The target is ferrous iron transport protein A from Actinomycetes, and the sequence used here may be just one domain of it. Its binding site spans several strands, the neighboring loops and a proline-rich stretch near the C-terminus.

Target sequence: MPVPDPAVPPSDPGPVGSPTTGSTEAPGPGPADRLRATAPGTRVVVRSRIVSGFTDTLGELRSCDGTVAVIDTRGGPAQVVVAHVVAMRIVPPPPPRRSQRVPPG

Starting design, a 66-residue minibinder: DDDDYFGNFSYDNLDAGQIPFMANILVKAYDYDKEEATSLAKKIYQKNGGKPLSLDQFFELVAELA

Predicted structure:
């Protein structure tokens, strides 16, 4: 008996074989997708849409199940609905403090 | 908000009205005192020519000036 191909056939290498796309739409993942792809333990700041406008959540990403991210903030763990995220950035480690500065007056 | 910044919700165009947000990052992520954070955020904005900046540029300037 002919053996069927045991490997999944490659779907398509990209039916639009042009260079990396980006003609009209923004290329690359949006902030929600970037948050979903962020490793736990990473410090992040996210801006989320809320009824009164926007709120920012800053802390260490504890977990993300694709729908809800748990971010450990200074005020405790915060749950962020990933679909409401409109902006996301990784927060780099703090630079050394300028402790040589004159203390504020 | 006093101004409309609905054209850039993605941290790419932080204007002077976003100085408190930038200062808050310094307070909460870098343990700055509130007054220090505000002063540094203002200094960074001025170093950027008094023009909007991205959050990426903000962090670069923090590393340069802090």
């Amino acid at each position: 008996m002919p053996v069927p191909d045991p490997a999944v056939p490659p779907s398509d290498p990209g039916p639009v074989g042009s260079p990396t796309t980006g003609s009209t739409e923004a290329p690359g993942p949006g902030p929600a997708d970037r948050l979903r792809a962020t490793a736990p333990g990473t410090r992040v700041v996210v801006r989320s849409r809320i009824v009164s406008g926007f709120t920012d959540t800053l802390g260490e990403l504890r977990s993300c199940d694709g729908t809800v991210a748990v971010i450990d903030t200074r005020g405790g763990p915060a749950q962020v609905v990933v679909a409401h995220v409109v902006a996301m950035r990784i927060v780099p480690p703090p630079p050394p403090r300028r402790s040589q500065r004159v203390p504020p007056g | 908000d006093d101004d409309d910044y609905f054209g850039n919700f993605s941290y790419d165009n932080l204007d002077a009205g976003q100085i408190p947000f930038m200062a808050n990052i310094l307070v909460k992520a870098y343990d700055y005192d509130k007054e220090e954070a505000t002063s540094l955020a203002k200094k960074i904005y001025q170093k950027n020519g008094g023009k909007p900046l991205s959050l990426d540029q903000f962090f670069e300037l923090v590393a340069e000036l802090a």

Every structure and outcome here is a prediction, made by scoring modelled interfaces, and nothing is measured. A script picks the swaps, and each design is built from the best one so far, the current lead, and compared with it.

What happens when the binder takes D to Y at positions 3 and 4, two loop residues with no steady hold on the target? The pair is computed to be favorable, and this design becomes the current lead. Y4 only grazes target F54, Y3 finds no partner, and binder I25 loses its contact with target L58. Shedding two negative charges may matter, but the contacts do not explain the gain.

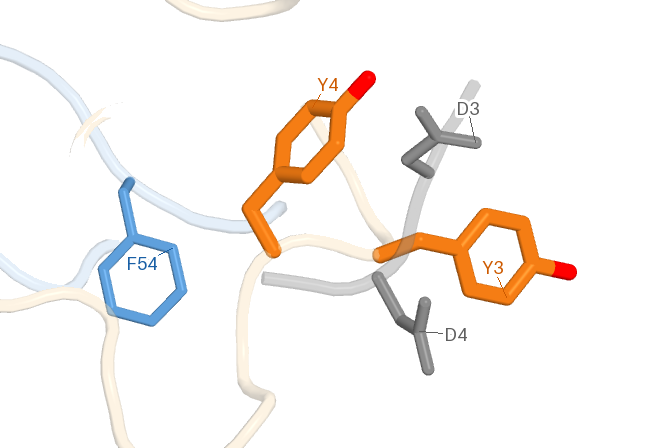
D to Y at positions 3 and 4 near target F54, with the old binder laid onto the new pose, old side chains gray, new ones orange and target residues blue. The close-ups each come from a single predicted structure, whose polar contacts are dashed; the description keeps to bonds found in a majority of the models.

Binder Y4 brushes target F54, and L55, in helix 3, rests against target R89. How do Y to M at position 4 and L to Q at position 55 fare? The design is far inferior by the score, and the model cannot place it with confidence. Polar glutamine may be a poor partner for the hydrocarbon part of R89, though either swap could be responsible.

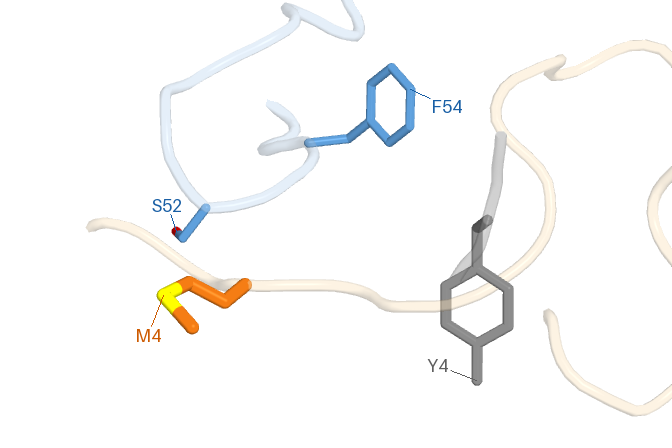
Y to M at position 4 near target S52 and F54, with the variant laid onto the earlier pose.

Binder Y30, in helix 1, lies along target P93, P94 and P95 and hydrogen-bonds to the backbone of P92, while A66 skims P95, R97 and R98. What follows from Y to M at position 30 with A to K at position 66? The pair is computed to be strongly unfavorable. No reliable pose emerges, so any reason is a guess: methionine lacks both the ring and the hydroxyl, and lysine brings positive charge near two arginines.

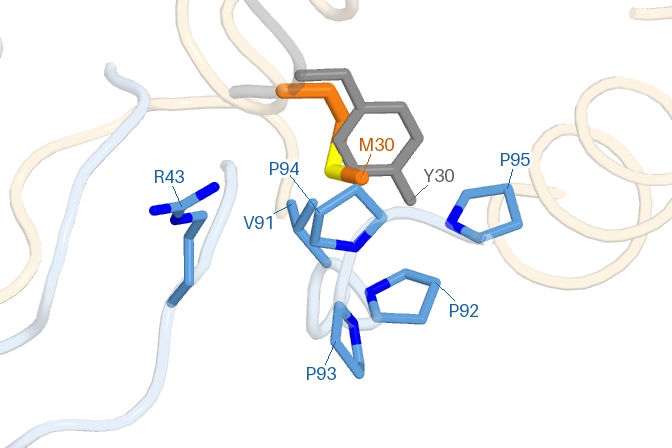
Y to M at position 30 beside target V91 and P92 to P95, with the variant laid onto the earlier pose.

Consider Y to D at position 4, which touches target F54 lightly, with K to Q at position 28, where the helix 1 lysine leans on target R74 and makes a backbone hydrogen bond to it. Which way does the score move? It stays about level, and the current lead is kept. Q28 sits against target L58 and R74 without that bond, D4 has no steady partner, and binder F9 leaves target V86. Gains and losses may cancel.

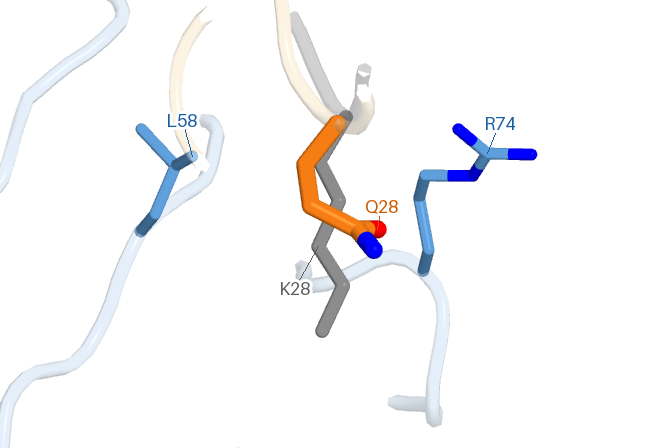
K to Q at position 28, with target L58 and R74.

Binder V62, in helix 3, sits against target P95. What does V to L at position 62 do? The swap is computed to be unfavorable. Leucine still meets P95 and gains no other partner, so the contacts say little, but its longer side chain may fit this spot less neatly.

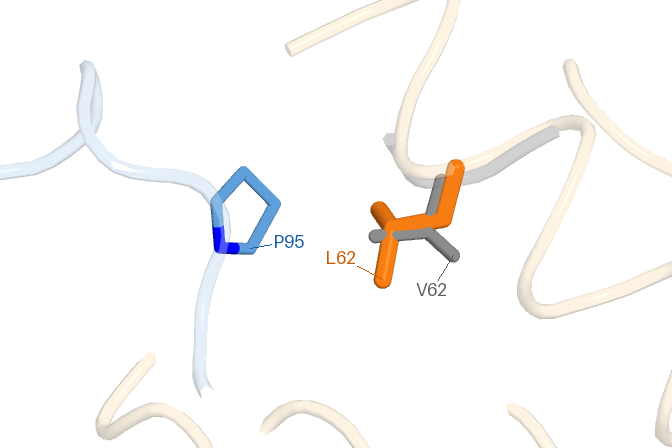
V to L at position 62 beside target P95, with the old binder laid onto the new pose.

What about K to R at position 28 with Y to H at position 30, where the old residues meet target R74 and the run from P92 to P95, respectively? By the score, this design is far inferior. R28 keeps the backbone bond to R74 but now packs against target L58. H30 keeps the bond to P92 yet no longer reaches P95. A smaller, more polar ring probably covers the prolines less well, although the arginine may share the blame.

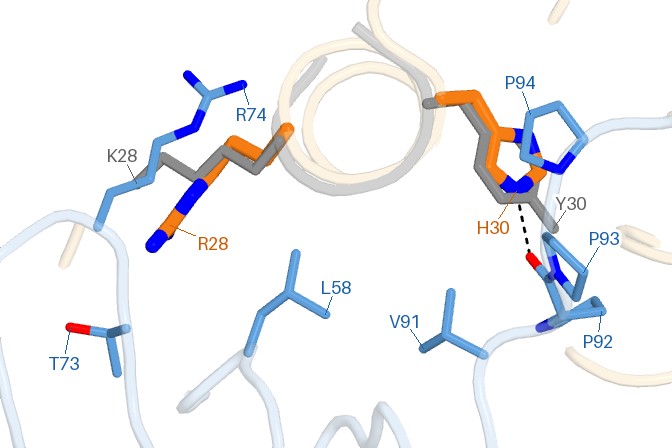
K to R at position 28 and Y to H at position 30, with target L58, R74 and P92 to P94.

Binder Y4 still grazes target F54, and K28 holds R74. How does the design fare with Y to V at position 4 and K to T at position 28? It is inferior by the score. V4 has no steady contact, and T28 touches R74 without the backbone bond. Binder G7 and F9 pick up target R47 and I25 regains L58, but F9 leaves F54 and V86, and Y11 loses its bond to the V46 backbone. The rearranged loop seems a poor trade.

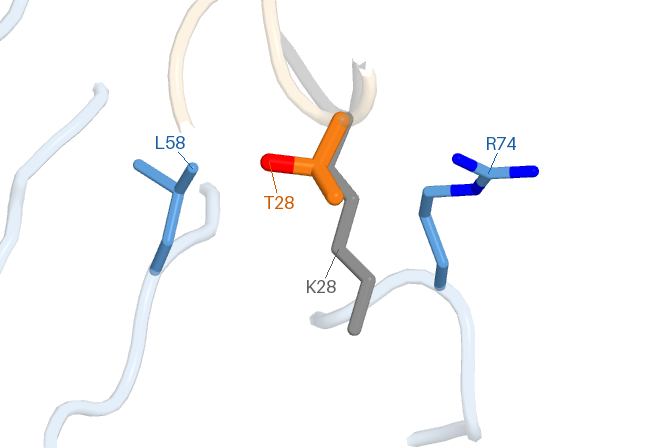
K to T at position 28, with target L58 and R74.

Binder F9, in a loop, covers target F54 and V86. A29, in helix 1, nestles against target R43 and L58, with a backbone hydrogen bond to R43. What comes of F to H at position 9 and A to W at position 29? The combination is computed to be very unfavorable. H9 keeps only F54. W29 reaches V91 and the P92 backbone but gives up L58 and the bond to R43, while binder Y30 loses P93. Tryptophan may crowd its neighbor, though the swap at position 9 could also hurt.

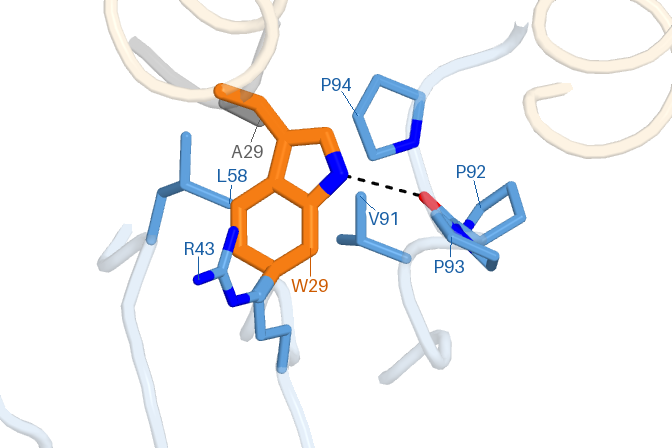
A to W at position 29, among target R43, L58, V91 and P92 to P94.

Suppose K to Q at position 28, the contact with target R74, is paired with K to R at position 43, a binder helix 2 site with no steady target contact. What then? The design is superior by the score and takes over as the current lead, carrying both swaps forward. The pose shifts, and Q28 packs against L58 and R74 while keeping the backbone bond. Binder R43 stays clear of the target. A neutral side chain may suit the positive R74, but the same swap appeared in a level design earlier, so it cannot take sole credit.

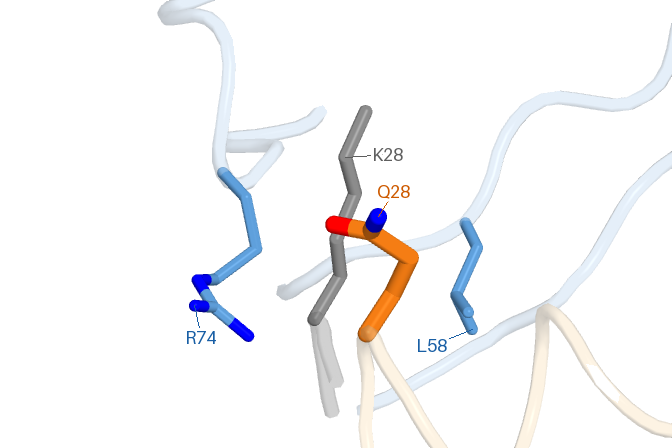
K to Q at position 28, shown with target L58 and R74.

In helix 3, binder F59 lies on target V91 and P92, and A63 just reaches P95. What is the effect of F to L at position 59 with A to T at position 63? It is computed to be strongly unfavorable. In a shifted pose, L59 holds only P92, T63 has no steady contact, and binder V62 comes off P95. Although binder I25 gains target V45, the pair appears to loosen the nonpolar cover over the proline stretch.

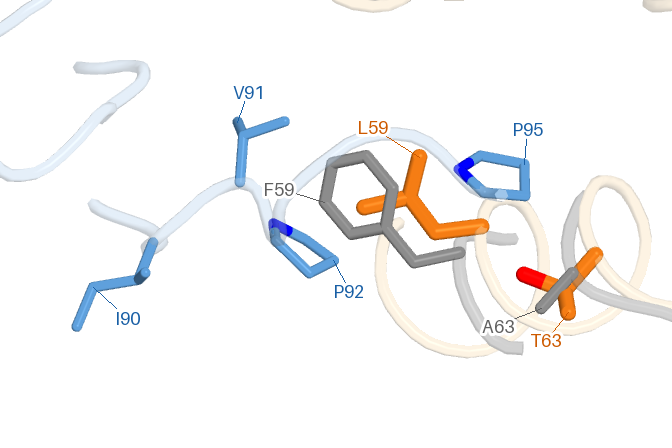
F to L at position 59 and A to T at position 63, with target I90, V91, P92 and P95.

Binder Y3 has no steady partner, while A29 sits against target R43 and L58. How do Y to D at position 3 and A to E at position 29 compare with the current lead? The result is far inferior by the score. E29 forms a salt bridge with target R43 but loses the backbone bond to it. The pose moves, binder Y30 switches its bond from P92 to P95, and N8 and F9 let go of R47 and F54, respectively. A salt bridge may not repay such disruption, though the charge restored at position 3 could also count.

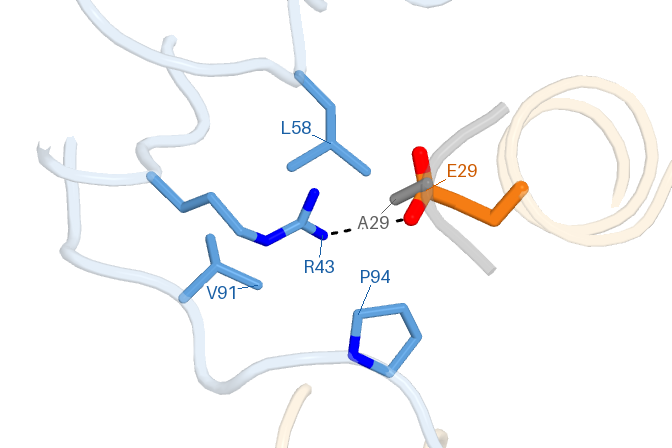
A to E at position 29, with target R43, L58, V91 and P94.

Binder F21, in helix 1, rests on target V45 and D56. What does F to K at position 21 bring? This single swap is computed to be highly unfavorable. Despite the acidic D56 nearby, lysine makes no steady contact. The pose shifts, and binder N8 and Q18 lose their bonds to target R47, though F9 gains one. The position seems to need a nonpolar surface against V45.

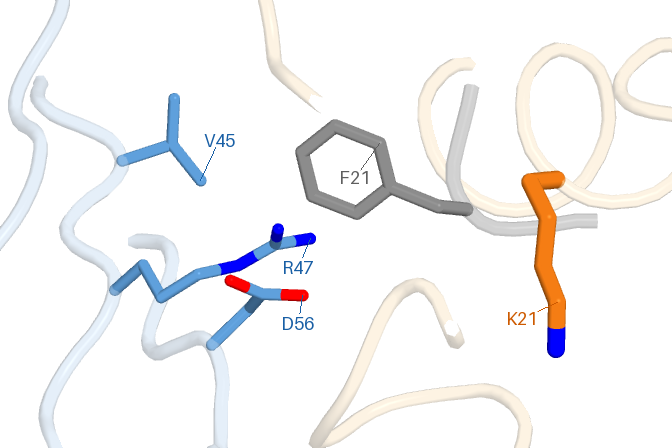
F to K at position 21, with target V45, R47 and D56.

And F to Y at position 21, which adds a hydroxyl to the ring lying on target V45 and D56? The design is inferior by the score, though less severely than with lysine. Y21 hydrogen-bonds to D56 but leaves V45, and in the shifted pose binder Y11 loses its bond to the V46 backbone. Both replacements give up V45, which suggests that this packing is worth more than a polar partner for D56.

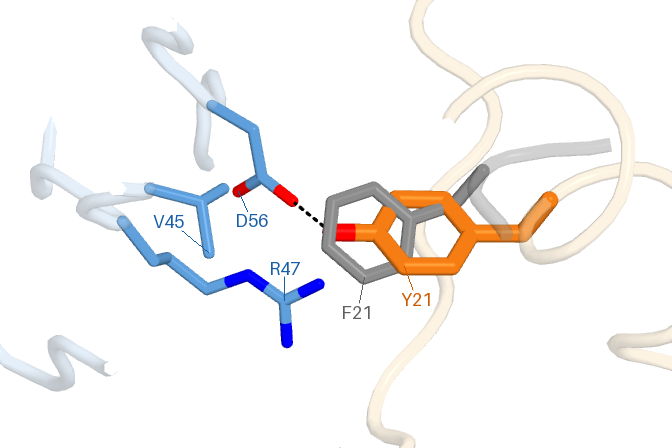
F to Y at position 21, with target V45, R47 and D56.

Binder Y32, in the loop after helix 1, lies against target R97. How does Y to L at position 32 turn out? By the score it is far inferior. Leucine has no steady contact, and the salt bridge from binder E36 to R97 disappears too. Aromatic rings pair well with arginine's flat, charged end, so the tyrosine probably holds R97 where E36 can reach it.

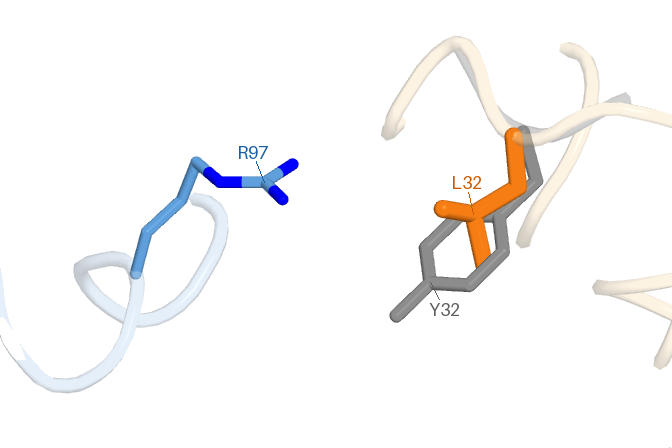
Y to L at position 32, beside target R97.

What if the valine against target P95 is made smaller, with V to A at position 62? The swap is computed to be unfavorable. Alanine scarcely reaches P95, the pose shifts, and binder N8 loses its backbone bond to target R47. With leucine also inferior here, valine looks like the best-fitting size of the three.

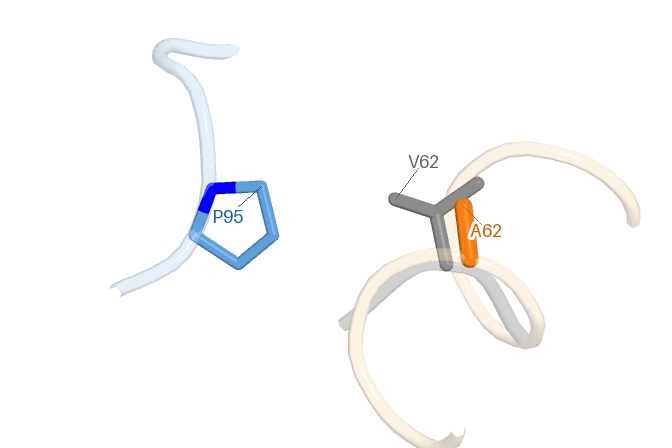
V to A at position 62, beside target P95.

Binder D31, a loop residue, makes a salt bridge with target R74 and a backbone hydrogen bond to R97. Where does D to N at position 31 leave the design? It is computed to be roughly neutral, and the current lead stands. N31 has no steady contact, and binder Q28 loses its backbone bond to R74. These links may add little, as is common when water competes for polar groups.

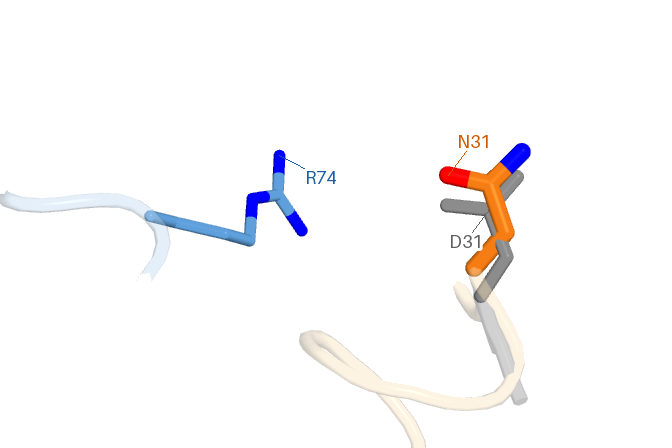
D to N at position 31, near target R74.

Binder D1 has no steady target contact, and L55 leans on target R89. What do D to R at position 1 and L to M at position 55 yield? The design is inferior by the score. The pose shifts, R1 finds no partner, and M55 keeps R89 while adding V45. The contacts do not explain the decline, which could come from either swap.

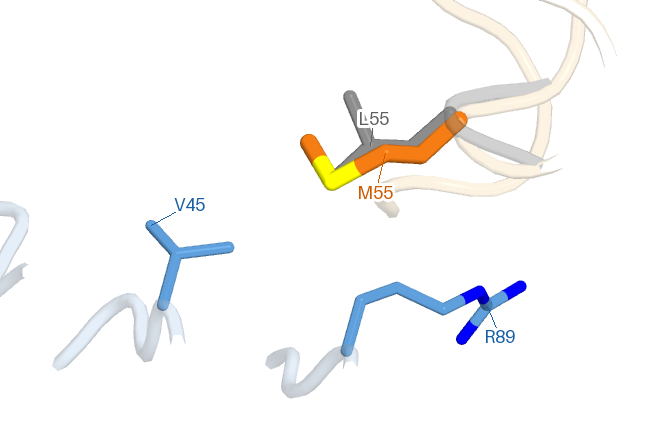
L to M at position 55 with target V45 and R89, the old binder laid onto the new pose.

How does D to S at position 1 fare alone, at a loop site with no steady hold on the target? It is computed to be favorable, and the design becomes the current lead. The pose shifts, but serine makes no steady contact either, so the contacts offer no direct explanation.

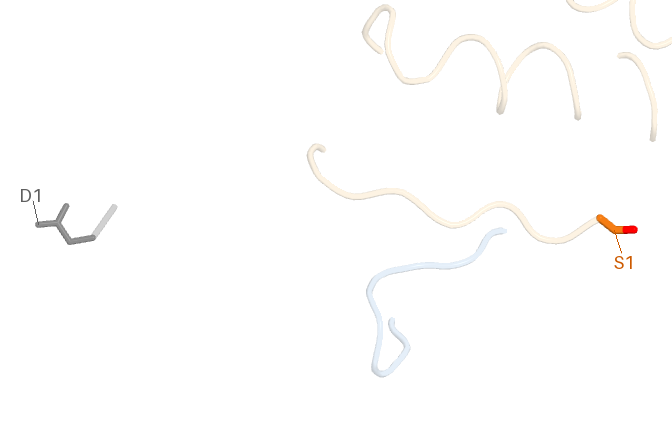
D to S at position 1, with the old binder laid onto the new pose and no target residue near enough to draw.

That design is the best overall, far superior to the start by the score, and its interface is modelled with confidence. It carries S1, Y3, Y4, Q28 and R43. In its pose, binder Y4 packs against target I50, and Y5 both lies on and hydrogen-bonds to target R47.

Final design: SDYYYFGNFSYDNLDAGQIPFMANILVQAYDYDKEEATSLAKRIYQKNGGKPLSLDQFFELVAELA

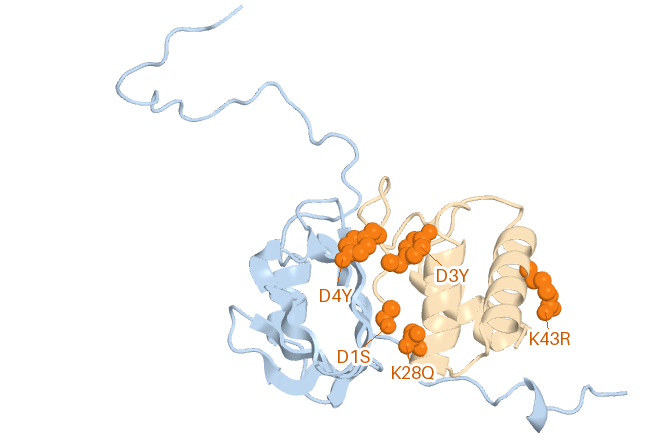
The final complex, with the target pale blue, the binder pale orange and side chains that differ from the start as orange spheres.

What does this target want from a binder? The predictions favor nonpolar and aromatic side chains of well-matched size. Single swaps give the clearest evidence: phenylalanine at binder position 21 for target V45, tyrosine at 32 for R97, and valine at 62 for P95. Paired swaps suggest, less firmly, keeping Y30 and F59 over the stretch from V91 to P95, a small A29 against R43 and L58, F9 on F54 and L55 on R89. Binder Y11 spans the target strands, and D12 and D56 form salt bridges with R89, but none of these three is tested.

The predictions also favor a less acidic binder N-terminus and, as a pair, Q28 with R43, for reasons the contacts only partly reveal. The charge at position 31 appears dispensable. They weigh against removing rings from the main contacts, enlarging position 29, and giving up nonpolar packing for a new hydrogen bond or salt bridge.